The target is a DUF192 domain-containing protein from Pseudomonadota.

Target sequence: MRAGTLIATDSGNTLAAVRRCEGSLERMRGLLWRPALVPGQGLLIAPCNSVHTIGMRYAIDVVFLDRDGRVLKVCPALKPLRMAMARGARQVIELAAGEASRLGLLPKRVVRWQETLTA

Starting nanobody, numbered sequentially: QVQLVESGGGLVQAGGSLRLSCAASGFTGPPPIMAWYRQAPGKQRELVAAINGRGITAYADFVKGRFTISRGNAKNTVYLQMNSLSVEDTAVYYCATIGPNDDGEYDSYWGQGTQVTVSS

Backbone model:
Amino acid sequence: MRAGTLIATDSGNTLAAVRRCEGSLERMRGLLWRPALVPGQGLLIAPCNSVHTIGMRYAIDVVFLDRDGRVLKVCPALKPLRMAMARGARQVIELAAGEASRLGLLPKRVVRWQETLTA
Amino acid sequence: QVQLVESGGGLVQAGGSLRLSCAASGFTGPPPIMAWYRQAPGKQRELVAAINGRGITAYADFVKGRFTISRGNAKNTVYLQMNSLSVEDTAVYYCATIGPNDDGEYDSYWGQGTQVTVSS
């Protein structure tokens, strides 16, 4: 996974620290068992148009994006043992429950991910 | 009328093998994901293995290559082949899936469970 930040394109504001998942095995999993996401942190999965929460023990916010970073759908507090999907989605962001609302991630808003360079 | 029916549980000696089966019915097409969970007395239900509609599998860390989840060909059936069983594998094993509810969202569905008991 690569470390980076999620940025609102309309303002340039940094929204969250978001790690990007790039491996095929990384893209295929819901959280089979992972530490809980904390506020201000997230996981970007691409390519991806669906998320399941099989194996999770906590709810998450799920944000679906098209290939240009436009928010298509937000599933707040997706409970364990559920699934969500969005037609046209090419990317998914997973966040701690409540974070999508706090960060103003609403349909039609446009975001981009920027990798954090380590040197 | 979604139903999941587990079978294949029983008593087995440590080091032995069992094959669990789960038949899903009442769905209009193959379930997009099917999973096995287990629950030992006094413990929380935990994921054992999952398989999606494309045959991609995932396993809990404690499985360590001992179990294999698979799907029947054109049927809504999944299997769990359990090898090298130990006393710690004693639990009720549940089949679970995710499918659409009446509201068009996705809910979880569970079987009644099948007991696996591993004796030393």
């Amino acid at each position: 996974m690569r470390a980076g930040t999620l940025i609102a394109t309309d303002s340039g504001n940094t929204l969250a620290a978001v790690r990007r998942c790039e491996g095929s095995l990384e893209r295929m999993r819901g959280l089979l068992w992972r530490p809980a996401l904390v506020p201000g942190q997230g996981l970007l999965i691409a390519p991806c148009n669906s998320v399941h929460t099989i194996g999770m023990r906590y709810a998450i916010d799920v944000v679906f994006l098209d290939r240009d970073g436009r928010v298509l759908k937000v599933c707040p507090a997706l409970k364990p043992l559920r699934m969500a999907m969005a037609r046209g989605a090419r990317q998914v962001i997973e966040l701690a429950a409540g974070e999508a609302s706090r960060l103003g991630l609403l349909p039609k808003r446009v975001v981009r991910w920027q990798e954090t360079l380590t040197a | 009328q979604v139903q999941l029916v587990e079978s294949g549980g029983g008593l087995v000696q440590a080091g032995g093998s069992l094959r669990l089966s789960c038949a899903a019915s009442g769905f209009t097409g193959p379930p997009p994901i099917m999973a096995w969970y287990r629950q030992a007395p006094g413990k929380q239900r935990e994921l054992v293995a999952a398989i999606n509609g494309r045959g991609i599998t995932a396993y809990a860390d404690f499985v360590k290559g001992r179990f294999t989840i698979s799907r029947g060909n054109a049927k809504n059936t999944v299997y769990l082949q359990m090898n090298s069983l130990s006393v710690e594998d004693t639990a009720v094993y549940y089949c679970a899936t995710i499918g659409p509810n009446d509201d068009g969202e996705y809910d979880s569905y569970w079987g009644q469970g099948t007991q696996v008991t591993v004796s030393s």

All structures and binding effects here are predictions from computer-built interfaces, not measurements.

## Variant 1: Y106F

Y106F, compared with the starting template, is predicted to preserve affinity. Y106 in CDR3 rests against the target's M83 and M85, and phenylalanine keeps the ring while dropping the hydroxyl. The variant has no reliable pose, so it is only an inference that the hydroxyl is dispensable. The swap is not kept.

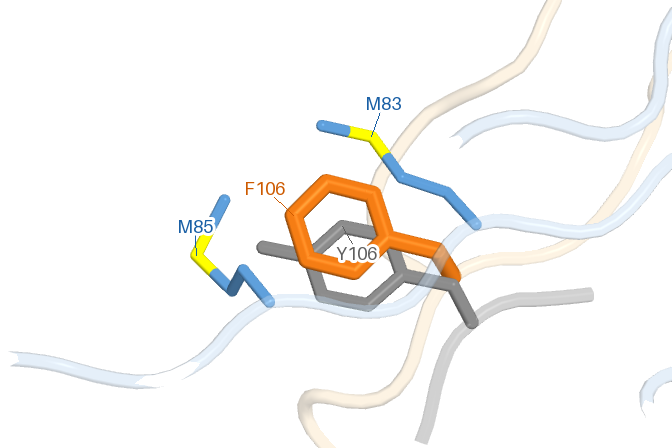
Y106F beside target M83 and M85, with the old side chain gray, the new one orange and target residues blue. These views use one predicted model apiece and draw its polar contacts as dashes; some don't hold up in repeat predictions, and the text doesn't count them.

## Variant 2: I56Y/A58I

In this model, I56Y/A58I appears to leave the nanobody no better or worse at binding. In CDR2, Y56 meets target M28 as isoleucine did, while I58 keeps target L32 and also reaches M28. Framework Q44 gains a hydrogen bond to target R57. The added contacts bring no net benefit, and the template stays.

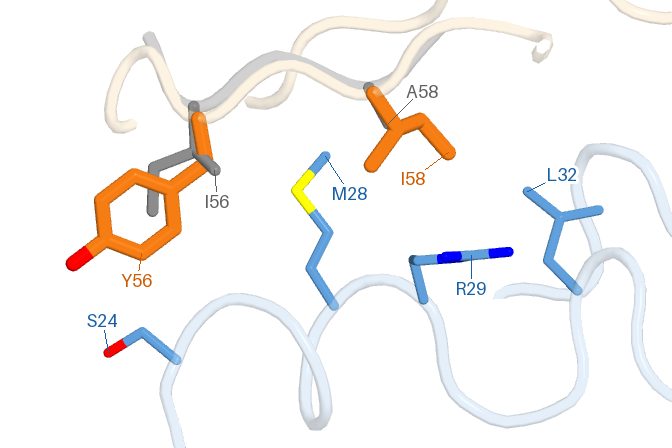
I56Y/A58I with target S24, M28, R29 and L32.

## Variant 3: I33Q

The swap is I33Q, and the predicted result is impaired binding. I33 in CDR1 sits against target H52 and I54, whereas the glutamine variant cannot be placed with confidence. A polar amide is probably a poor substitute for hydrocarbon on that patch, so I33 stays.

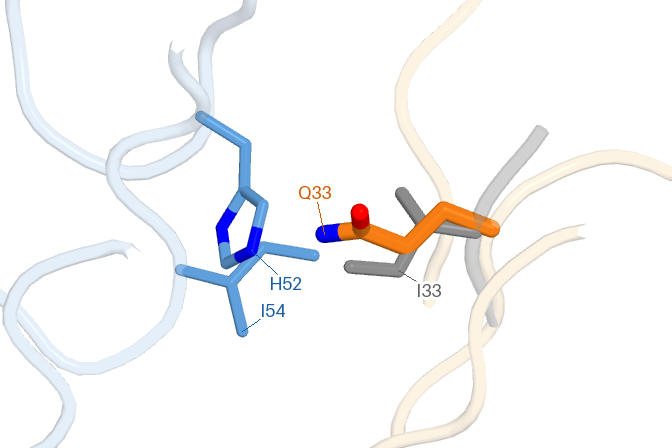
I33Q laid onto the template's pose, near target H52 and I54.

## Variant 4: S108Y

The S108Y variant's predicted affinity probably sinks below the template's. S108 in CDR3 touches target L81 and hydrogen bonds to target R82. No dependable pose emerges with tyrosine, but its ring may be too large for the space serine occupies. Serine is retained.

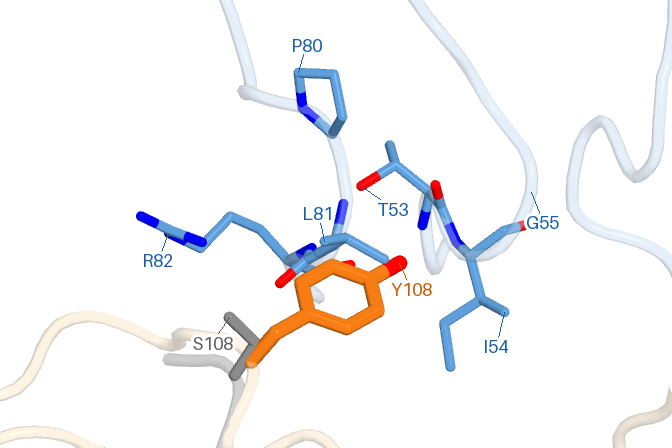
S108Y overlaid on the template's pose, with target residues including P80, L81 and R82.

## Variant 5: I33W/Y106V

For I33W/Y106V, the computed verdict is an impaired binder. The template's I33 contacts target H52 and I54, and its Y106 contacts target M83 and M85; where the replacements sit is uncertain. Tryptophan could crowd the first patch and valine could fall short of the second, but the blame cannot be divided. Both are dropped.

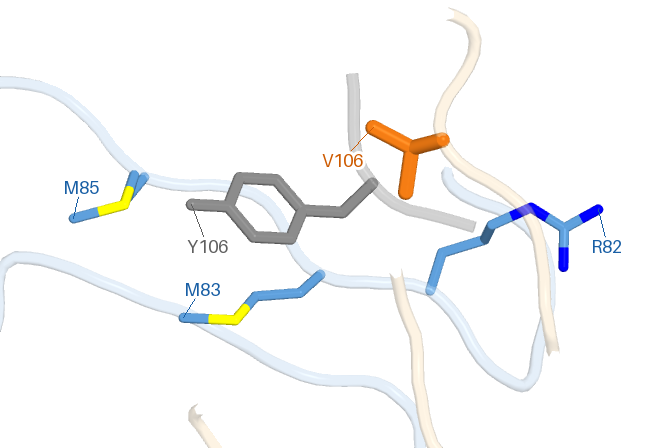
Y106V superimposed on the template's pose, near target R82, M83 and M85.

## Variant 6: A50V

A50V is predicted to stabilize the complex. Alanine at this CDR2 position only grazes target I54, while valine packs against target M28. Framework Q44 and the backbone of framework R45 also gain hydrogen bonds to target R57.

Valine's extra methyl groups plausibly fill a gap beside the methionine. The Q44 bond also appears with I56Y/A58I, without benefit, so it is unlikely to be the whole explanation. A50V joins the template.

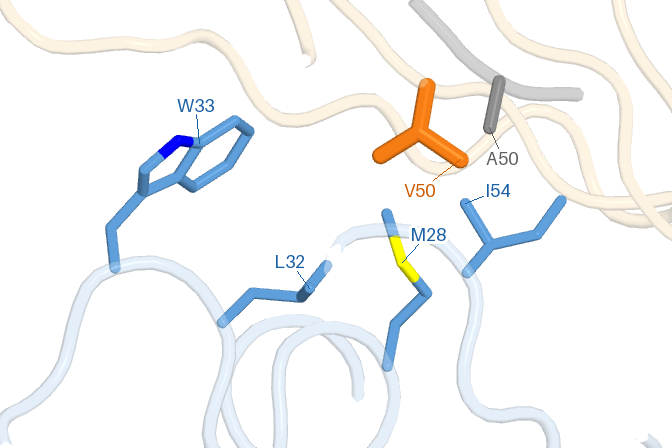
A50V among target M28, L32, W33 and I54.

## Variant 7: T57M

T57M, compared with the A50V template, is predicted to preserve affinity. T57 in CDR2 just brushes target L25, and the longer methionine does no more. With little nonpolar surface to cover, its extra length seems to go unused. Threonine stays.

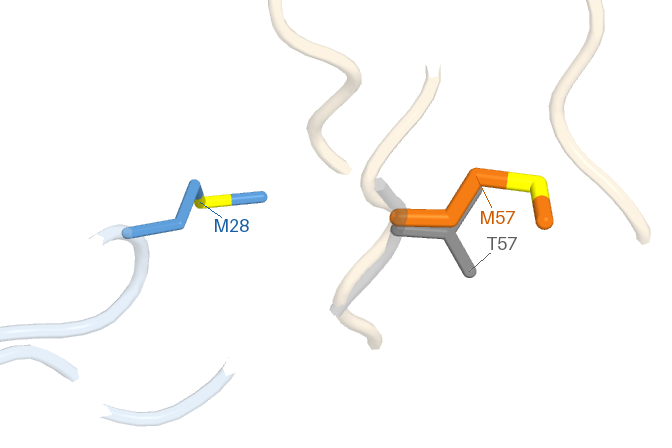
T57M shown with target M28.

## Variant 8: T57Y/Y106F

In this model, T57Y/Y106F appears to leave binding where it was. Y57 stays at the fringe of target L25, and F106 retains tyrosine's contacts with target M83 and M85. The template's salt bridge from CDR3 D107 to target R82 disappears, which suggests that it is not essential. The template is unchanged.

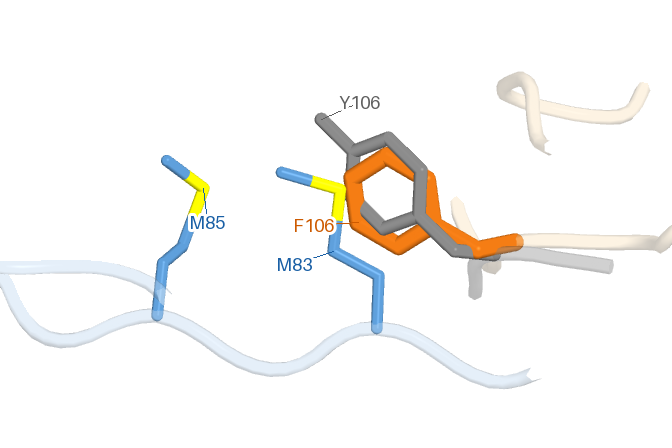
Y106F next to target M83 and M85.

## Variant 9: N52I/I98L

The binder receives N52I/I98L, and weaker binding is predicted to follow. In the template, CDR2 N52 lies against target M28, and CDR3 I98 against target I54, L81 and R82. The new contacts are unresolved. Losing the amide at 52 or moving the branch point at 98 could spoil the fit, and neither swap is kept.

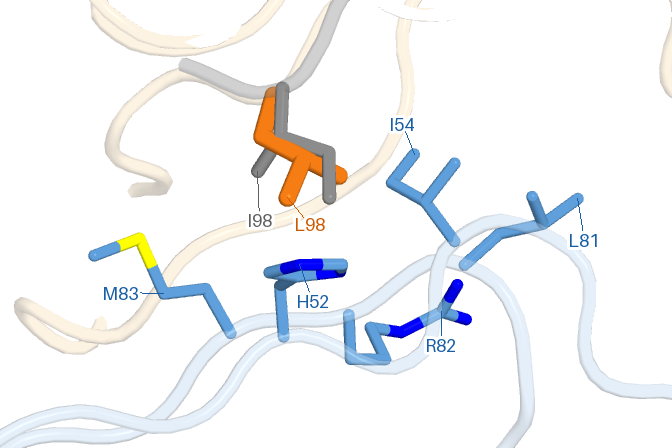
I98L with target H52, I54, L81, R82 and M83.

## Variant 10: D107N/S108K

With D107N/S108K, modelled affinity probably falls far below the template's. Asparagine removes the charge that pairs with target R82, and lysine replaces the small serine against target L81. There is no trustworthy pose, but a long, positive side chain near R82 could bring both crowding and repulsion. Since variant 8 loses the salt bridge at no net cost, that loss alone seems insufficient. The pair is discarded.

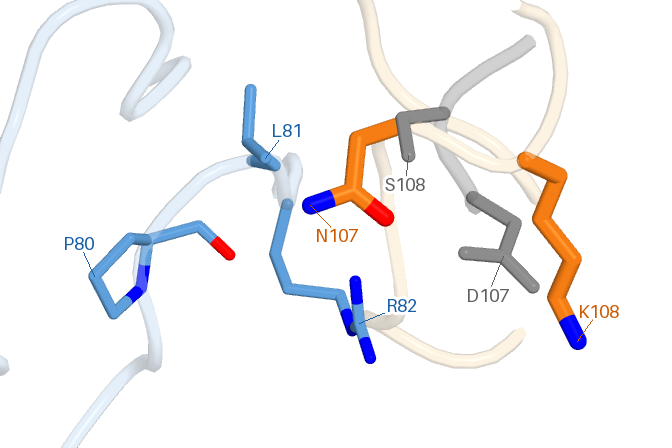
D107N/S108K laid onto the template's pose, beside target P80, L81 and R82.

## Variant 11: Y106F/D107E

Y106F/D107E comes out as an equivalent binder in the prediction. F106 still lies on target M83 and M85, while E107 gives up the salt bridge to target R82 and finds no steady partner. Again the bridge looks dispensable, at least while the negative charge remains. The template stays.

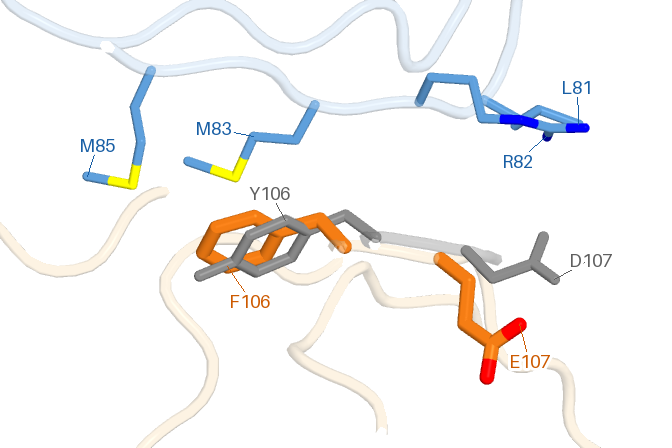
Y106F/D107E with target L81, R82, M83 and M85.

## Variant 12: T57I

The predicted outcome of T57I is a less stable complex. Isoleucine, like threonine, makes only glancing contact with target L25. Methionine does the same without a penalty, so the contacts do not explain this result. The swap is dropped.

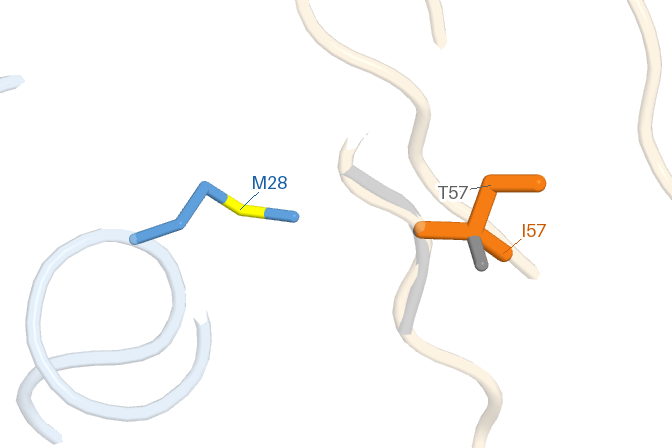
T57I shown with target M28.

## Variant 13: T57L/Y59R

T57L/Y59R is predicted to reduce affinity sharply relative to the template. In CDR2, T57 and Y59 only skim target L25 and W33, respectively, and the variant has no settled pose. A new charge near that nonpolar surface may be costly, though leucine could contribute too. Neither is carried forward.

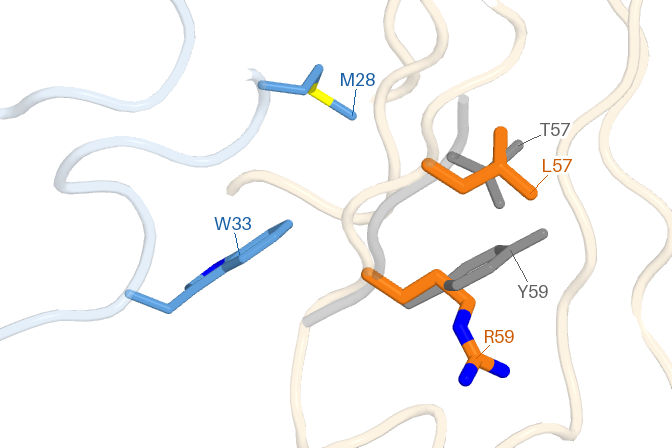
T57L/Y59R overlaid on the template's pose, with target M28 and W33.

## Variant 14: V50K/Y106W

In this model, V50K/Y106W appears to make the nanobody a worse binder. Where valine meets target M28, lysine reaches target M28, L32, H52 and I54 and hydrogen bonds to the backbones of M28 and I54. W106 keeps target M83 and M85, but binder I98 loses target L81 and R82, and the D107 salt bridge goes.

The cost of burying a charge, or the loosened CDR3 packing, may outweigh the new contacts. Both swaps are rejected.

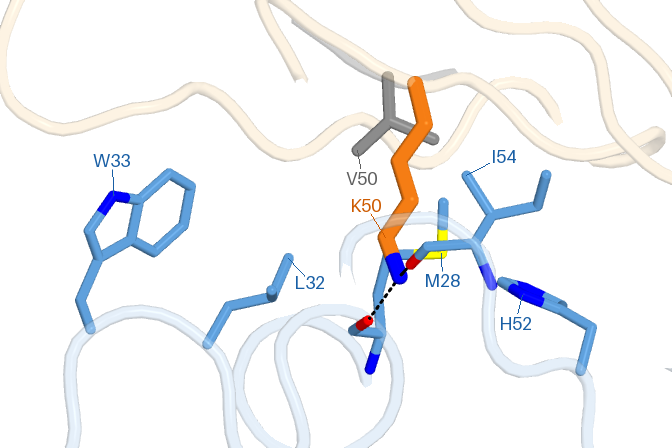
V50K among target M28, L32, W33, H52 and I54.

## Variant 15: Y59L/T97L

The swaps are Y59L/T97L, and the expected consequence is impaired binding. Y59 has only marginal contact with target W33, as does CDR3 T97 with target I54. Neither leucine can be positioned reliably, so the contacts leave the loss unexplained. The template stays.

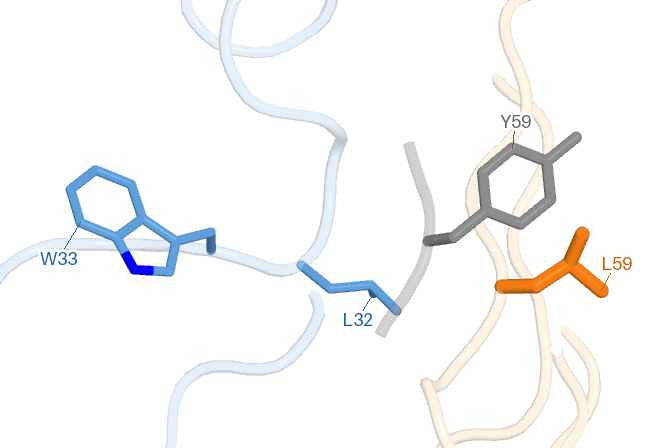
Y59L near target L32 and W33.

## Variant 16: T57Y/Y59M

The T57Y/Y59M variant's computed affinity probably rises above the template's. Like the residues they replace, Y57 and M59 hardly reach target L25 and W33, but binder I33 gains contact with target M28. The benefit may therefore be indirect, through a shift in how the loops sit. T57Y brings no gain alongside Y106F, yet Y59M is untested alone, so the credit belongs to the pair. Both join A50V in the template.

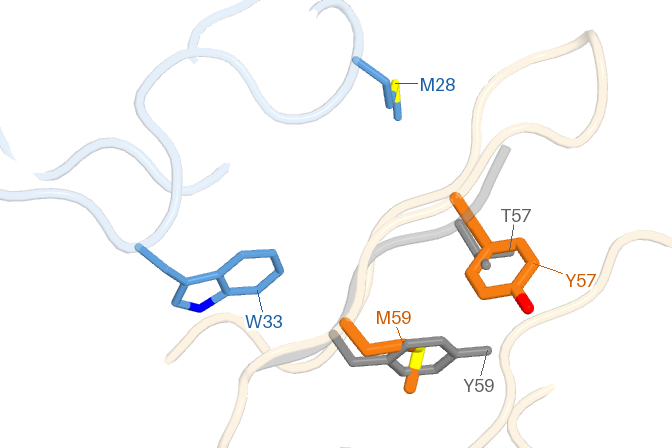
T57Y/Y59M with target M28 and W33.

## Variant 17: N52D/Y106F

For N52D/Y106F, the modelled verdict is a binder equivalent to the updated template. D52 lies against target M28 as the similarly shaped asparagine does. F106 keeps target M83 but not M85, and binder I33 loses target M28, which cautions against crediting that contact for the previous gain. Neither swap is adopted.

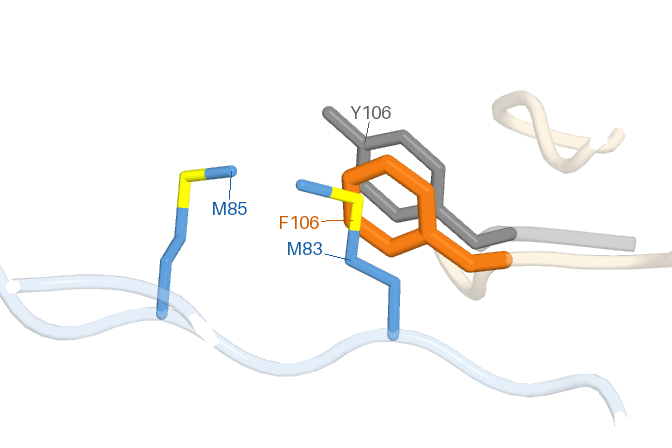
Y106F alongside target M83 and M85.

## Variant 18: E105D/Y106F

E105D/Y106F is predicted to leave the stability of the complex unchanged. Neither acid at CDR3 position 105 holds a steady target contact, so shortening it probably matters little. F106 again keeps target M83 while losing M85. The template stays.

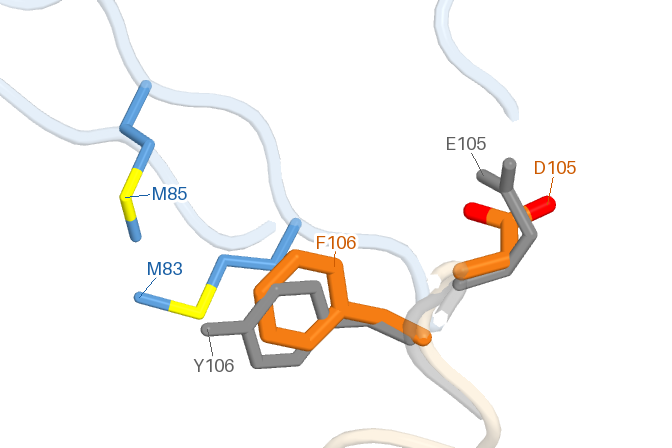
E105D/Y106F with target M83 and M85.

## Variant 19: P100F/Y106F

P100F/Y106F, compared with the template, is predicted to enhance affinity. CDR3 position 100 has no lasting target contact before or after, while F106 meets target R82 and M83 instead of M83 and M85. The backbone of framework L47 gains a hydrogen bond to target W33, although binder P32 loses target M83 and binder Y37 loses target I54.

Y106F gives no gain in earlier variants, so replacing proline may let the loop settle differently, but P100F is not tested alone. Both swaps are kept.

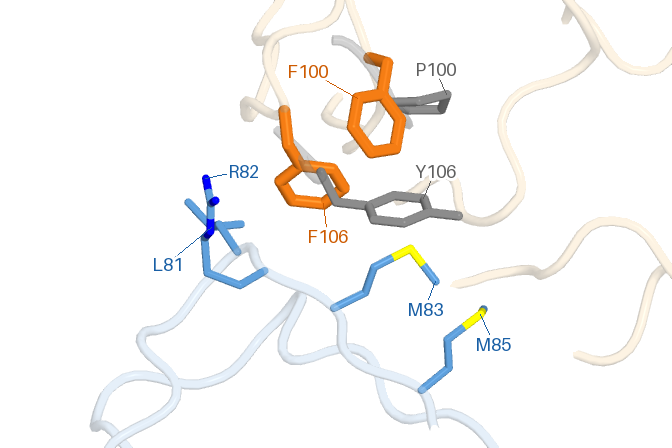
P100F/Y106F with target L81, R82, M83 and M85.

## The resulting design and what the predictions favor

The best design carries A50V/T57Y/Y59M/P100F/Y106F. It is predicted to bind far better than the start, with moderate confidence in its interface.

Final sequence: QVQLVESGGGLVQAGGSLRLSCAASGFTGPPPIMAWYRQAPGKQRELVAVINGRGIYAMADFVKGRFTISRGNAKNTVYLQMNSLSVEDTAVYYCATIGFNDDGEFDSYWGQGTQVTVSS

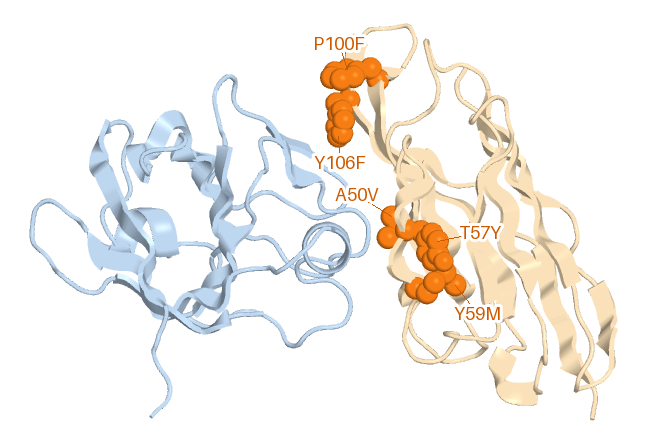
The final complex, with the target pale blue, the binder pale orange and side chains that differ from the start as orange spheres.

The predictions favor a largely nonpolar binding face. Binder V50, N52 and I56 gather on target M28, binder I33 and A35 cover target I54, and binder L47, A58 and A60 meet target W33. Binder I98, S108 and W110 surround target L81, with F106 on target R82 and M83. The framework adds hydrogen bonds from Y37 to target G55, from Q44 and R45 to target R57, and from L47 to target W33.

On the binder, the favored choices are compact hydrophobic side chains at 33 and 50, asparagine or aspartate at 52, isoleucine at 98, phenylalanine or tyrosine at 106, and a small residue at 108. Y57/M59 and F100/F106 are supported as pairs. The predictions argue against glutamine at 33, isoleucine at 57 and bulk at 108. Positive charges at 50, 59 and 108 also look best avoided, although each is tried only alongside another swap.